The target was the Fe2+/Zn2+ uptake regulation protein from Lachnospiraceae.

Target sequence: MSQEQVLKLLQDNGKRITQQRKILVDVILNGQWECCKEIYYEAAKRDLSIGMATVYRMMTTLEEIGVIERRCVFCIKENRDCIPK

Starting minibinder sequence: SKKEQRLRMKKIDKALMELLEIGSPLVKKKLKEKGFVSEKDREKILREIMKKVEKKLKKLDLSKEEKKEVKDIFVEVIREEIEEQVEIFKAENQ

Predicted structure:
Amino acid sequence: MSQEQVLKLLQDNGKRITQQRKILVDVILNGQWECCKEIYYEAAKRDLSIGMATVYRMMTTLEEIGVIERRCVFCIKENRDCIPK
Amino acid sequence: SKKEQRLRMKKIDKALMELLEIGSPLVKKKLKEKGFVSEKDREKILREIMKKVEKKLKKLDLSKEEKKEVKDIFVEVIREEIEEQVEIFKAENQ
Repeated sequence: MSQEQVLKLLQDNGKRITQQRKILVDVILNGQWECCKEIYYEAAKRDLSIGMATVYRMMTTLEEIGVIERRCVFCIKENRDCIPK
Repeated sequence: SKKEQRLRMKKIDKALMELLEIGSPLVKKKLKEKGFVSEKDREKILREIMKKVEKKLKKLDLSKEEKKEVKDIFVEVIREEIEEQVEIFKAENQ
């Protein structure tokens, strides 16, 4: 699933698209993360004002709308068609 | 060690997500009960949600320092959610 697709889903679910949310989505989609602190460290490199609360809110929102699931690591769900044929 | 710190962070994630499963749904529910939401109402809602998770927070298998970290983050998450839901309510009831 692409960043643009995820951002559209967030917007469709009533979330304003801020620069912090753009950064977080990009970080989440471009890695395998075992904990939210790892996501925070990567996001903070780009915007130091991104706090742990912002990360947790994004992760819970993404899980709620079905973009990610928790296992031993946070995973992007299979069977999303991020690239239409 | 790196491995030890990672396990600690996973414990904190698990604990926080468990509290949020209880607390996050209550934000929208309690805002609907109020109709109009003042700053005093926001703090009351936060306190009520904290009471709902207090027993679980105390029973976490974490150090006092870790429990404080979980609590501080949880409070901040709930405050941010309240503010966002208030903004949604205002937009719907202009």

None of these binders was made or assayed; all structures and binding effects were predicted.

## Variant 1: E81Y

When we introduced E81Y, we saw far looser predicted binding. Glu81, on binder helix 3, had formed a salt bridge with the target's Arg57, and with tyrosine there the binder could not be placed reliably. A bulky, neutral ring was probably a poor substitute for the carboxylate. The starting sequence remained the working design.

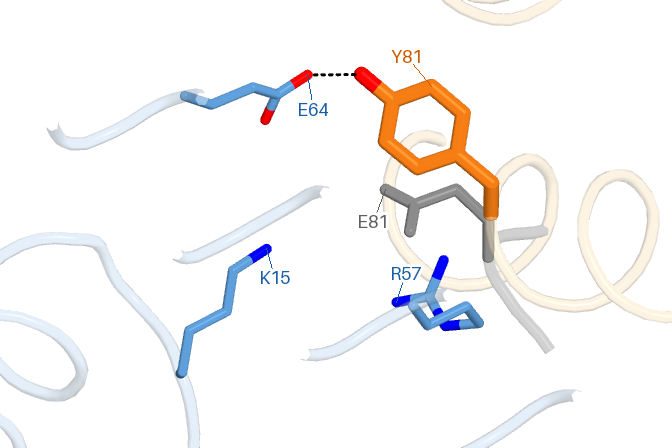
E81Y is shown with the old side chain in gray, the new one in orange, and target Lys15, Arg57 and Glu64 in blue. These views use one predicted model apiece and draw its polar contacts as dashes; the discussion ignores those that don't recur across predictions.

## Variant 2: E84I

Carrying E84I, the binder was predicted to attach far less firmly. Glu84, on binder helix 3, had formed salt bridges with target Lys15, Arg21 and Arg57. Isoleucine instead lay against target Lys37, Tyr40 and Tyr41 in a different binding arrangement, suggesting that the charge had helped orient the binder. The swap was dropped.

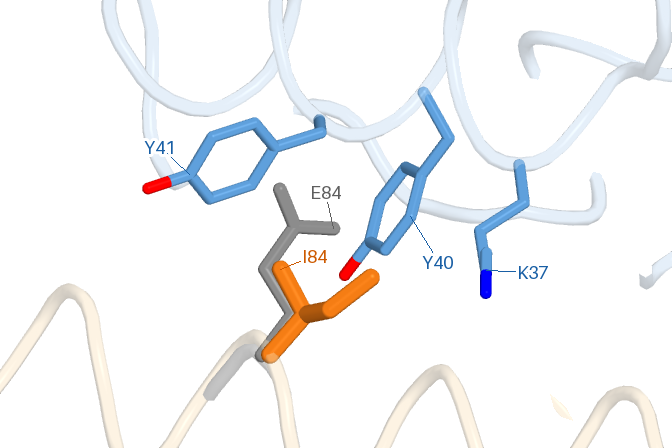
E84I is shown near target Lys37, Tyr40 and Tyr41, with the old binder laid onto the new pose.

## Variant 3: L16Y and I73R

The computed effect of L16Y and I73R on affinity was strongly detrimental. Binder Leu16, on helix 1, and Ile73, on helix 3, had both rested against target Tyr56, with Ile73 also reaching target Met52. No dependable complex emerged, and the pair was discarded. Added bulk, added charge or both may have disrupted this hydrophobic patch.

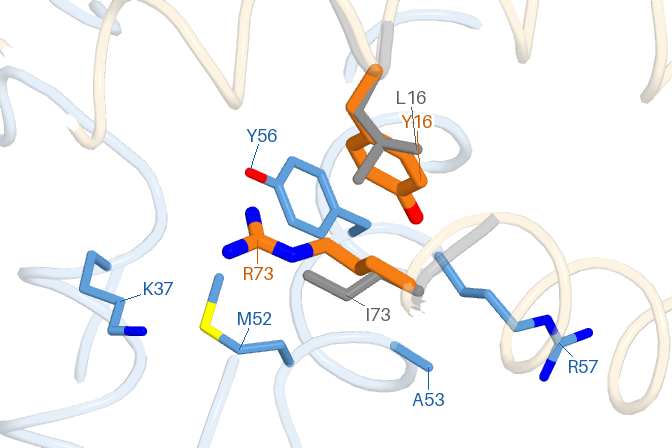
L16Y and I73R are shown near target Met52, Ala53 and Tyr56, with the variant laid onto the earlier pose.

## Variant 4: E76V

With E76V, the binder's modelled hold on the target was essentially unchanged. On binder helix 3, valine settled against target Ala53, which glutamate had only grazed. Binder Met17 shifted from target Thr60 to Met59, binder Glu81 gained a salt bridge to target Lys15, and binder Glu80 lost its bridge to target Arg57. These changes may have offset one another, and the swap was not kept.

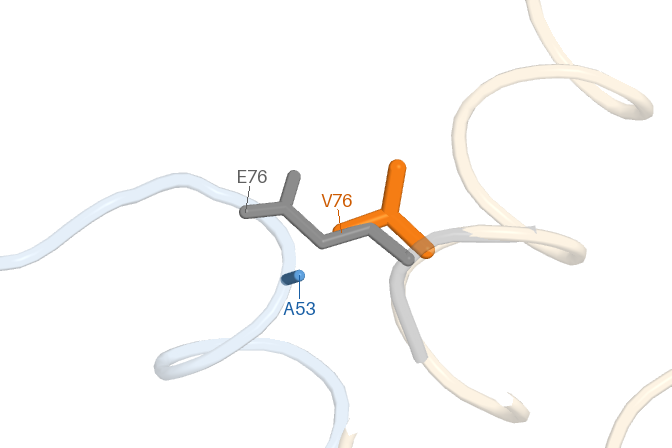
E76V is shown beside target Ala53.

## Variant 5: V77L

Introducing V77L gave much looser predicted binding. Val77, on binder helix 3, had sat against target Ala53 and Arg57, whereas leucine left the binder's placement uncertain. Both side chains are hydrophobic, so the likely difficulty was leucine's size or shape in a confined space. Valine stayed.

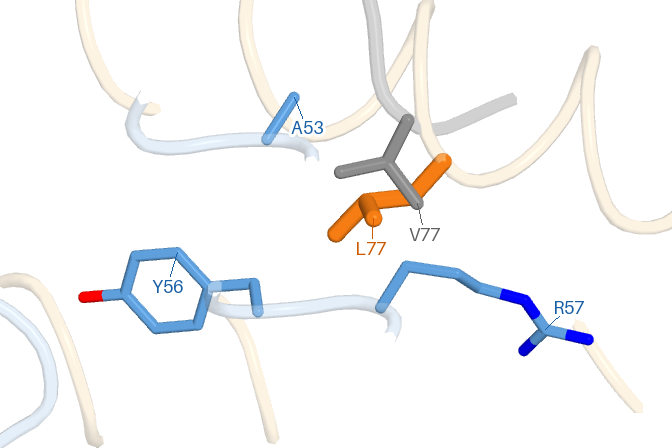
V77L is shown with target Ala53, Tyr56 and Arg57.

## Variant 6: D13E and M17N

Bearing D13E and M17N on helix 1, the binder was expected to attach much less firmly. Its Asp13 had nestled against target Cys35, Cys36 and Tyr56, hydrogen bonding to the Cys36 backbone and to Tyr56. Its Met17 had contacted target Thr60 and Arg70. The variant gave no trustworthy complex and was set aside. The longer glutamate may have misaligned the hydrogen bonds, or the short, polar asparagine may have sacrificed packing.

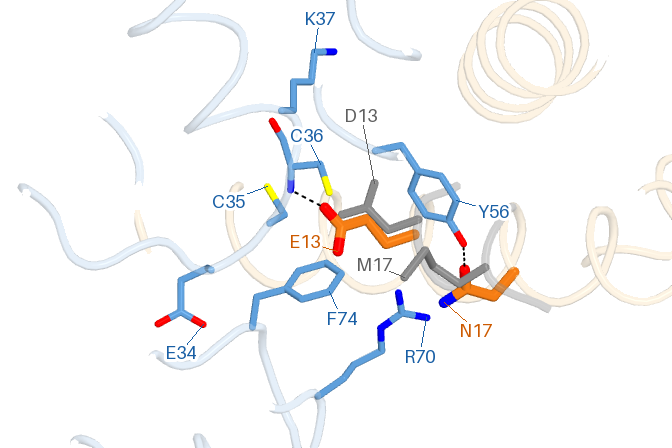
D13E and M17N are shown with target Cys35, Cys36, Tyr56 and Arg70.

## Variant 7: D61K and V77A

The predicted effect of D61K and V77A on affinity was strongly beneficial. Binder position 61, in a loop, had no lasting target contact before or after. Binder Ala77 preserved valine's contacts with target Ala53 and Arg57, while binder Met17, Leu20 and Ile73 gained packing against target Met59, Tyr56 and Ala53, respectively. A smaller side chain plausibly let the helices seat more closely, although neither swap was tested alone. Both entered the working design.

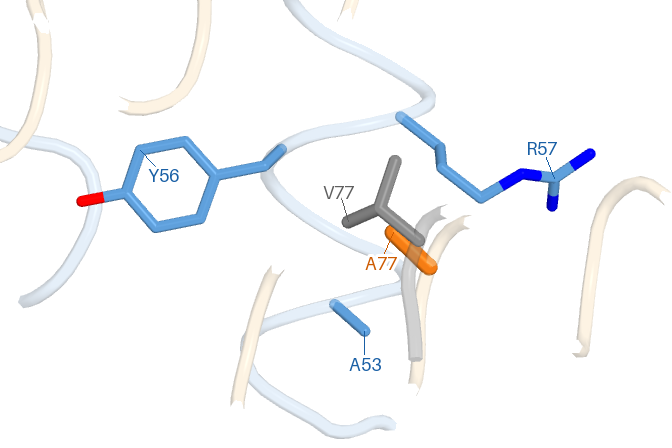
V77A is shown with target Ala53, Tyr56 and Arg57.

## Variant 8: M9N and K10Q

With M9N and K10Q on helix 1, the binder's computed hold tightened. Its Met9 had touched target Cys35 and Lys37, and asparagine retained only the Cys35 contact. Its Lys10 had merely brushed target Glu34, Cys72 and Val73, whereas glutamine hydrogen bonded to the Glu34 backbone. Neutral amides may suit this target loop, though their separate contributions were unresolved. Both swaps were carried forward.

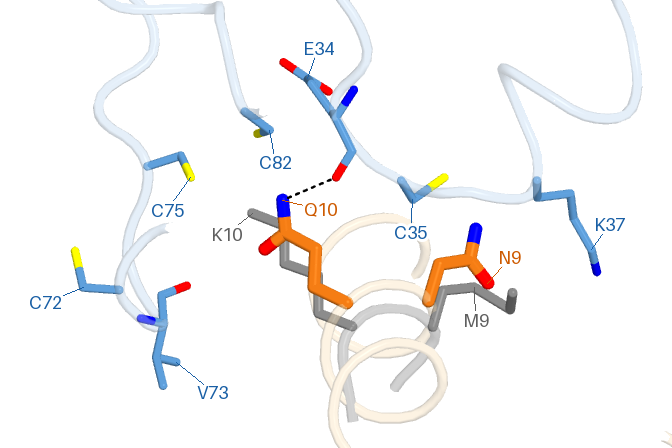
M9N and K10Q are shown with target Glu34, Cys35 and Lys37.

## Variant 9: E21K

When we introduced E21K, we saw tighter predicted binding. Glu21, on binder helix 1, had made only glancing contact with target Thr60 and Arg70. Lysine lay along target Glu63 and Glu64 and formed a salt bridge with Glu63, despite sitting near the similarly charged Arg70. Binder Glu84 gained a hydrogen bond to the target's Arg16 backbone, while binder Met17 left Arg70. Removing a negative charge near two target glutamates may have helped. The swap joined the working design.

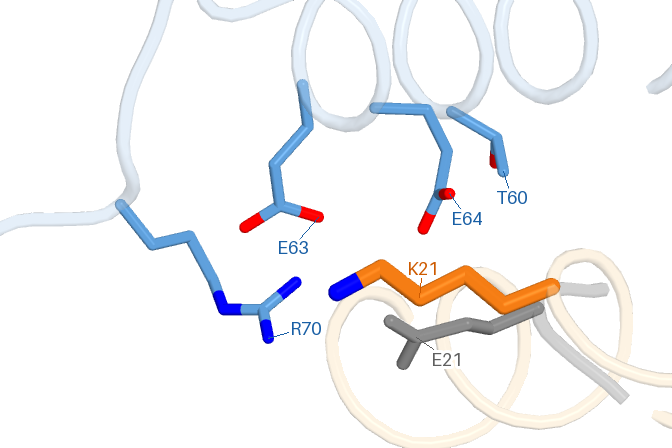
E21K is shown with target Thr60, Glu63, Glu64 and Arg70.

## Variant 10: K3I

Carrying K3I, the binder was predicted to attach about as firmly as before. Neither side chain at this early position in binder helix 1 engaged the target consistently, which probably explained the indifference. Lysine was retained.

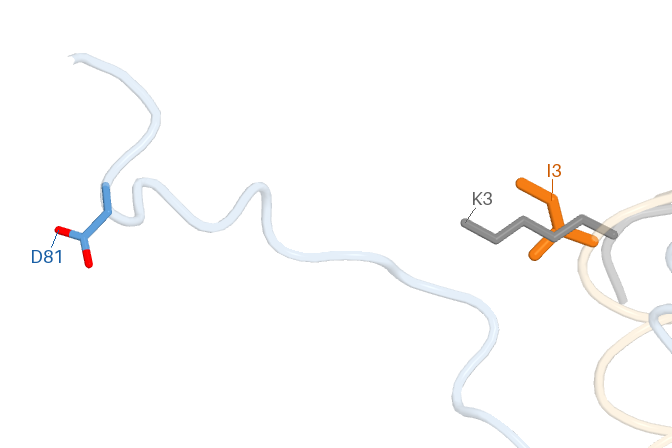
K3I is shown with target Asp81.

## Variant 11: E69R

For E69R, no appreciable effect on affinity was expected. On binder helix 3, glutamate had skimmed target Lys37, and arginine only skimmed target Met52. The position seemed too peripheral for a charge reversal to matter, and the swap was not adopted.

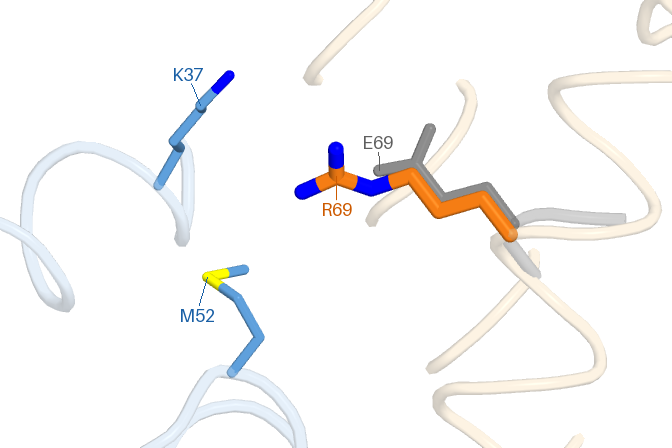
E69R is shown with target Lys37 and Met52.

## Variant 12: Q10R and E84K

With Q10R and E84K, the binder's predicted hold loosened. At binder position 10, a salt bridge to target Glu34 replaced the backbone hydrogen bond. Binder Glu84 had bridged to target Arg21 and Arg57 and bonded to the Arg16 backbone, but lysine scarcely reached Arg57. Binder Glu81 also lost its bridge to target Lys15. A positive charge facing this basic patch was a likely liability, though Q10R may have contributed. Neither swap was kept.

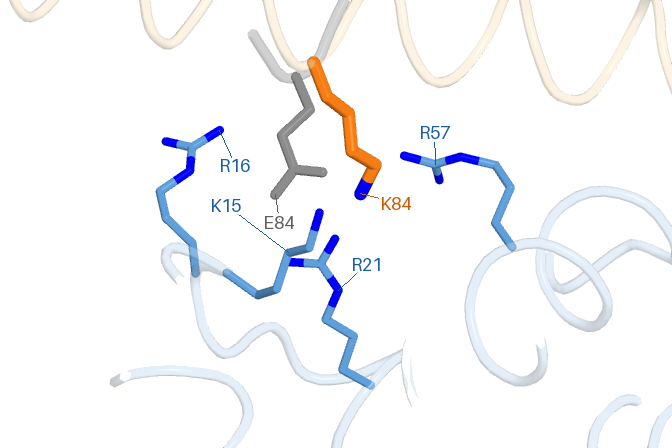
E84K is shown with target Lys15, Arg16, Arg21 and Arg57.

## Variant 13: K21S

Introducing K21S left predicted binding about steady. The binder's serine gave up the salt bridge to target Glu63 and only lightly touched target Thr60 and Glu64. The earlier gain at this position may therefore have owed more to removing glutamate than to forming that bridge. Alternatively, relief from repulsion by target Arg70 may have balanced the loss. The working design kept Lys21.

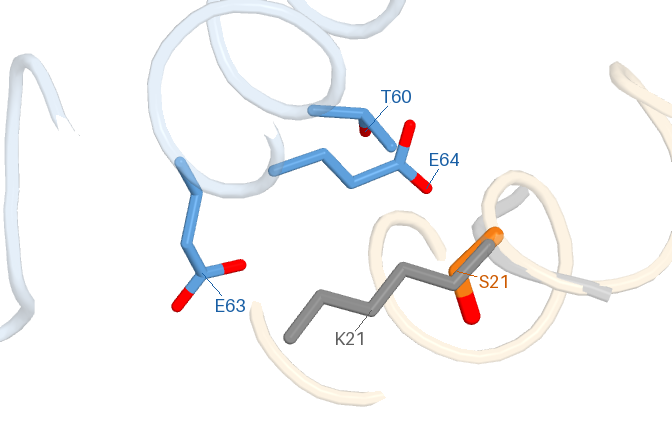
K21S is shown with target Thr60, Glu63 and Glu64.

## Variant 14: M17Y and E84S

Bearing M17Y and E84S, the binder attached less firmly in the prediction. Its Met17 had rested on target Met59 and Glu63, while tyrosine met Glu63 and Arg70. Its Ser84 lost glutamate's bonds and only grazed target Arg21 and Arg57. Binder Lys21 also parted from target Glu64, and binder Glu81 from target Lys15. The missing charge, the altered packing or both could have been responsible, and the pair was dropped.

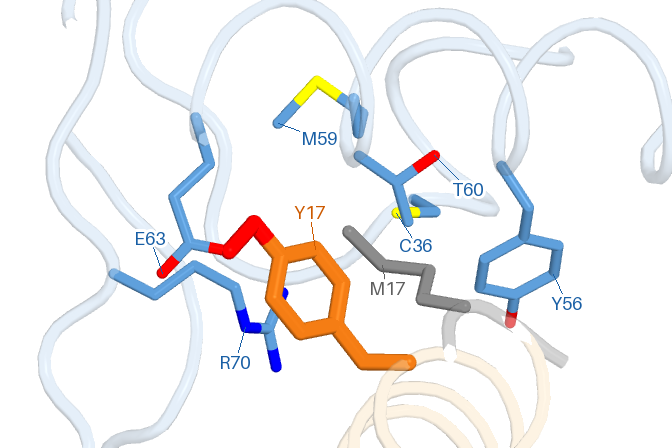
M17Y is shown with target Met59, Glu63 and Arg70.

## Variant 15: E80Q and E84V

The modelled effect of E80Q and E84V on affinity was severely detrimental. Glu80, on binder helix 3, had hydrogen bonded to target Thr54 and, like binder Glu84, formed a salt bridge with target Arg57. With both charges gone, the binder docked differently. Its Gln80 met target Lys37, Phe74 and the Cys75 backbone, and its Val84 met target Lys37, Tyr40 and Tyr41. The resemblance to E84I suggested that a greasy residue at position 84 could suffice to displace the binder. Both glutamates stayed.

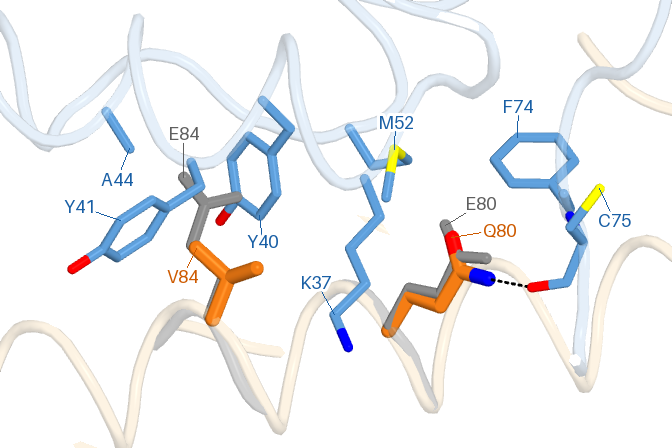
E80Q and E84V are shown near target Lys37, Tyr40, Tyr41, Phe74 and Cys75, with the old binder laid onto the new pose.

## Variant 16: K3Y

With K3Y, the binder's computed hold was much the same. Like lysine and isoleucine at this helix 1 position, tyrosine found no persistent partner on the target, so its ring apparently added nothing. The swap was left out.

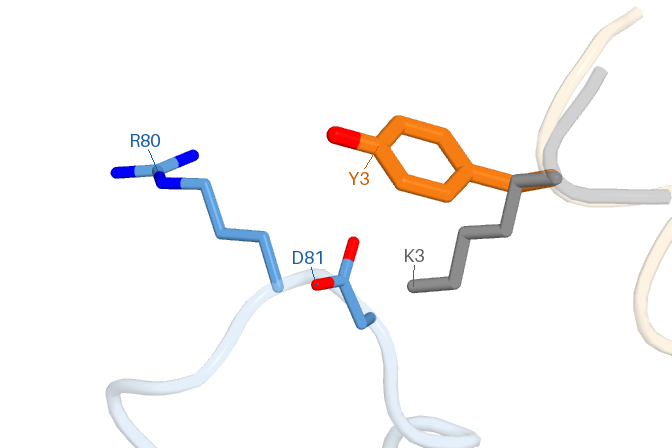
K3Y is shown with target Arg80 and Asp81.

## Variant 17: I12K and E76D

When we introduced I12K and E76D, we saw roughly steady predicted binding. Position 12, on binder helix 1, remained at the fringe of target Tyr56. On binder helix 3, the shorter Asp76 largely withdrew from target Ala53, while Glu87 gained a salt bridge to target Arg16. Both swapped positions seemed tolerant, but neither swap was taken forward.

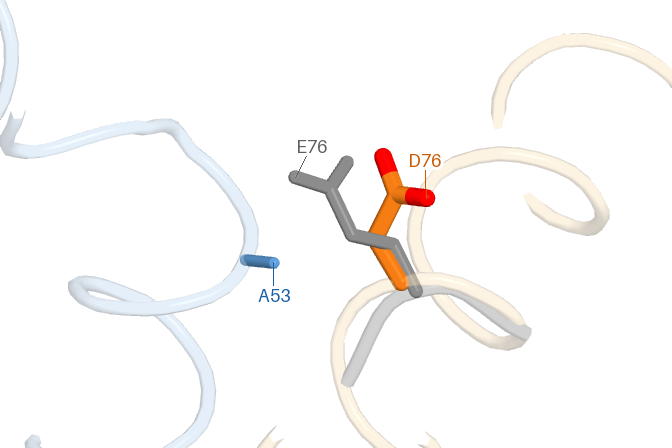
E76D is shown beside target Ala53.

## The final design and its interface

Variant 9 was the best design overall. It carried M9N, K10Q, E21K, D61K and V77A, and was predicted to bind far better than the starting sequence.

Final sequence: SKKEQRLRNQKIDKALMELLKIGSPLVKKKLKEKGFVSEKDREKILREIMKKVEKKLKKLKLSKEEKKEVKDIFVEAIREEIEEQVEIFKAENQ

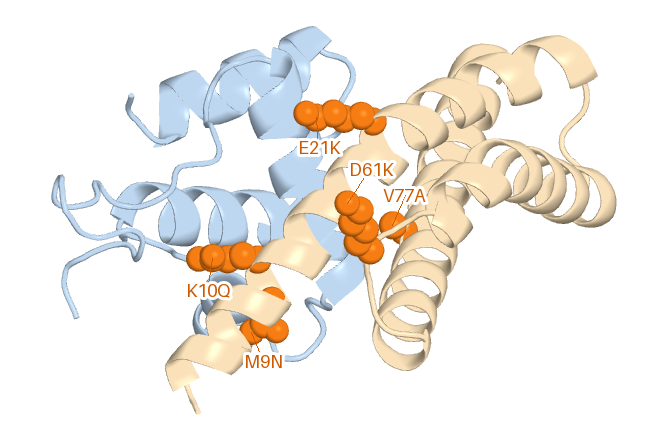
The final complex is shown with the target in pale blue, the binder in pale orange, and side chains that differ from the start as orange spheres.

The predictions favored an acidic face on binder helix 3, where Glu80, Glu81 and Glu84 converged on target Arg57, with Glu81 also reaching target Lys15 and Glu84 reaching target Arg21. Single swaps supported the need for glutamate at positions 81 and 84, whereas Glu80 was never changed alone.

Beside these charges, the models favored compact hydrophobic packing: binder Leu16, Leu20 and Ile73 around target Tyr56, binder Met17 against target Met59, and a small residue at binder position 77 against target Ala53 and Arg57. Toward the target's Glu34 to Cys36 stretch, they favored the binder's polar Asn9, Gln10 and Asp13, although that evidence came from paired swaps. At binder position 21, lysine and serine served about equally, and positions 3, 12, 69 and 76 tolerated the swaps tried.

The changes to avoid in the binder, by these predictions, were neutralizing or reversing the acidic face, enlarging residue 77, and placing glutamate at position 21. The paired swaps also argued against adding bulk and charge at positions 16 and 73, or disturbing Asp13 and Met17 together.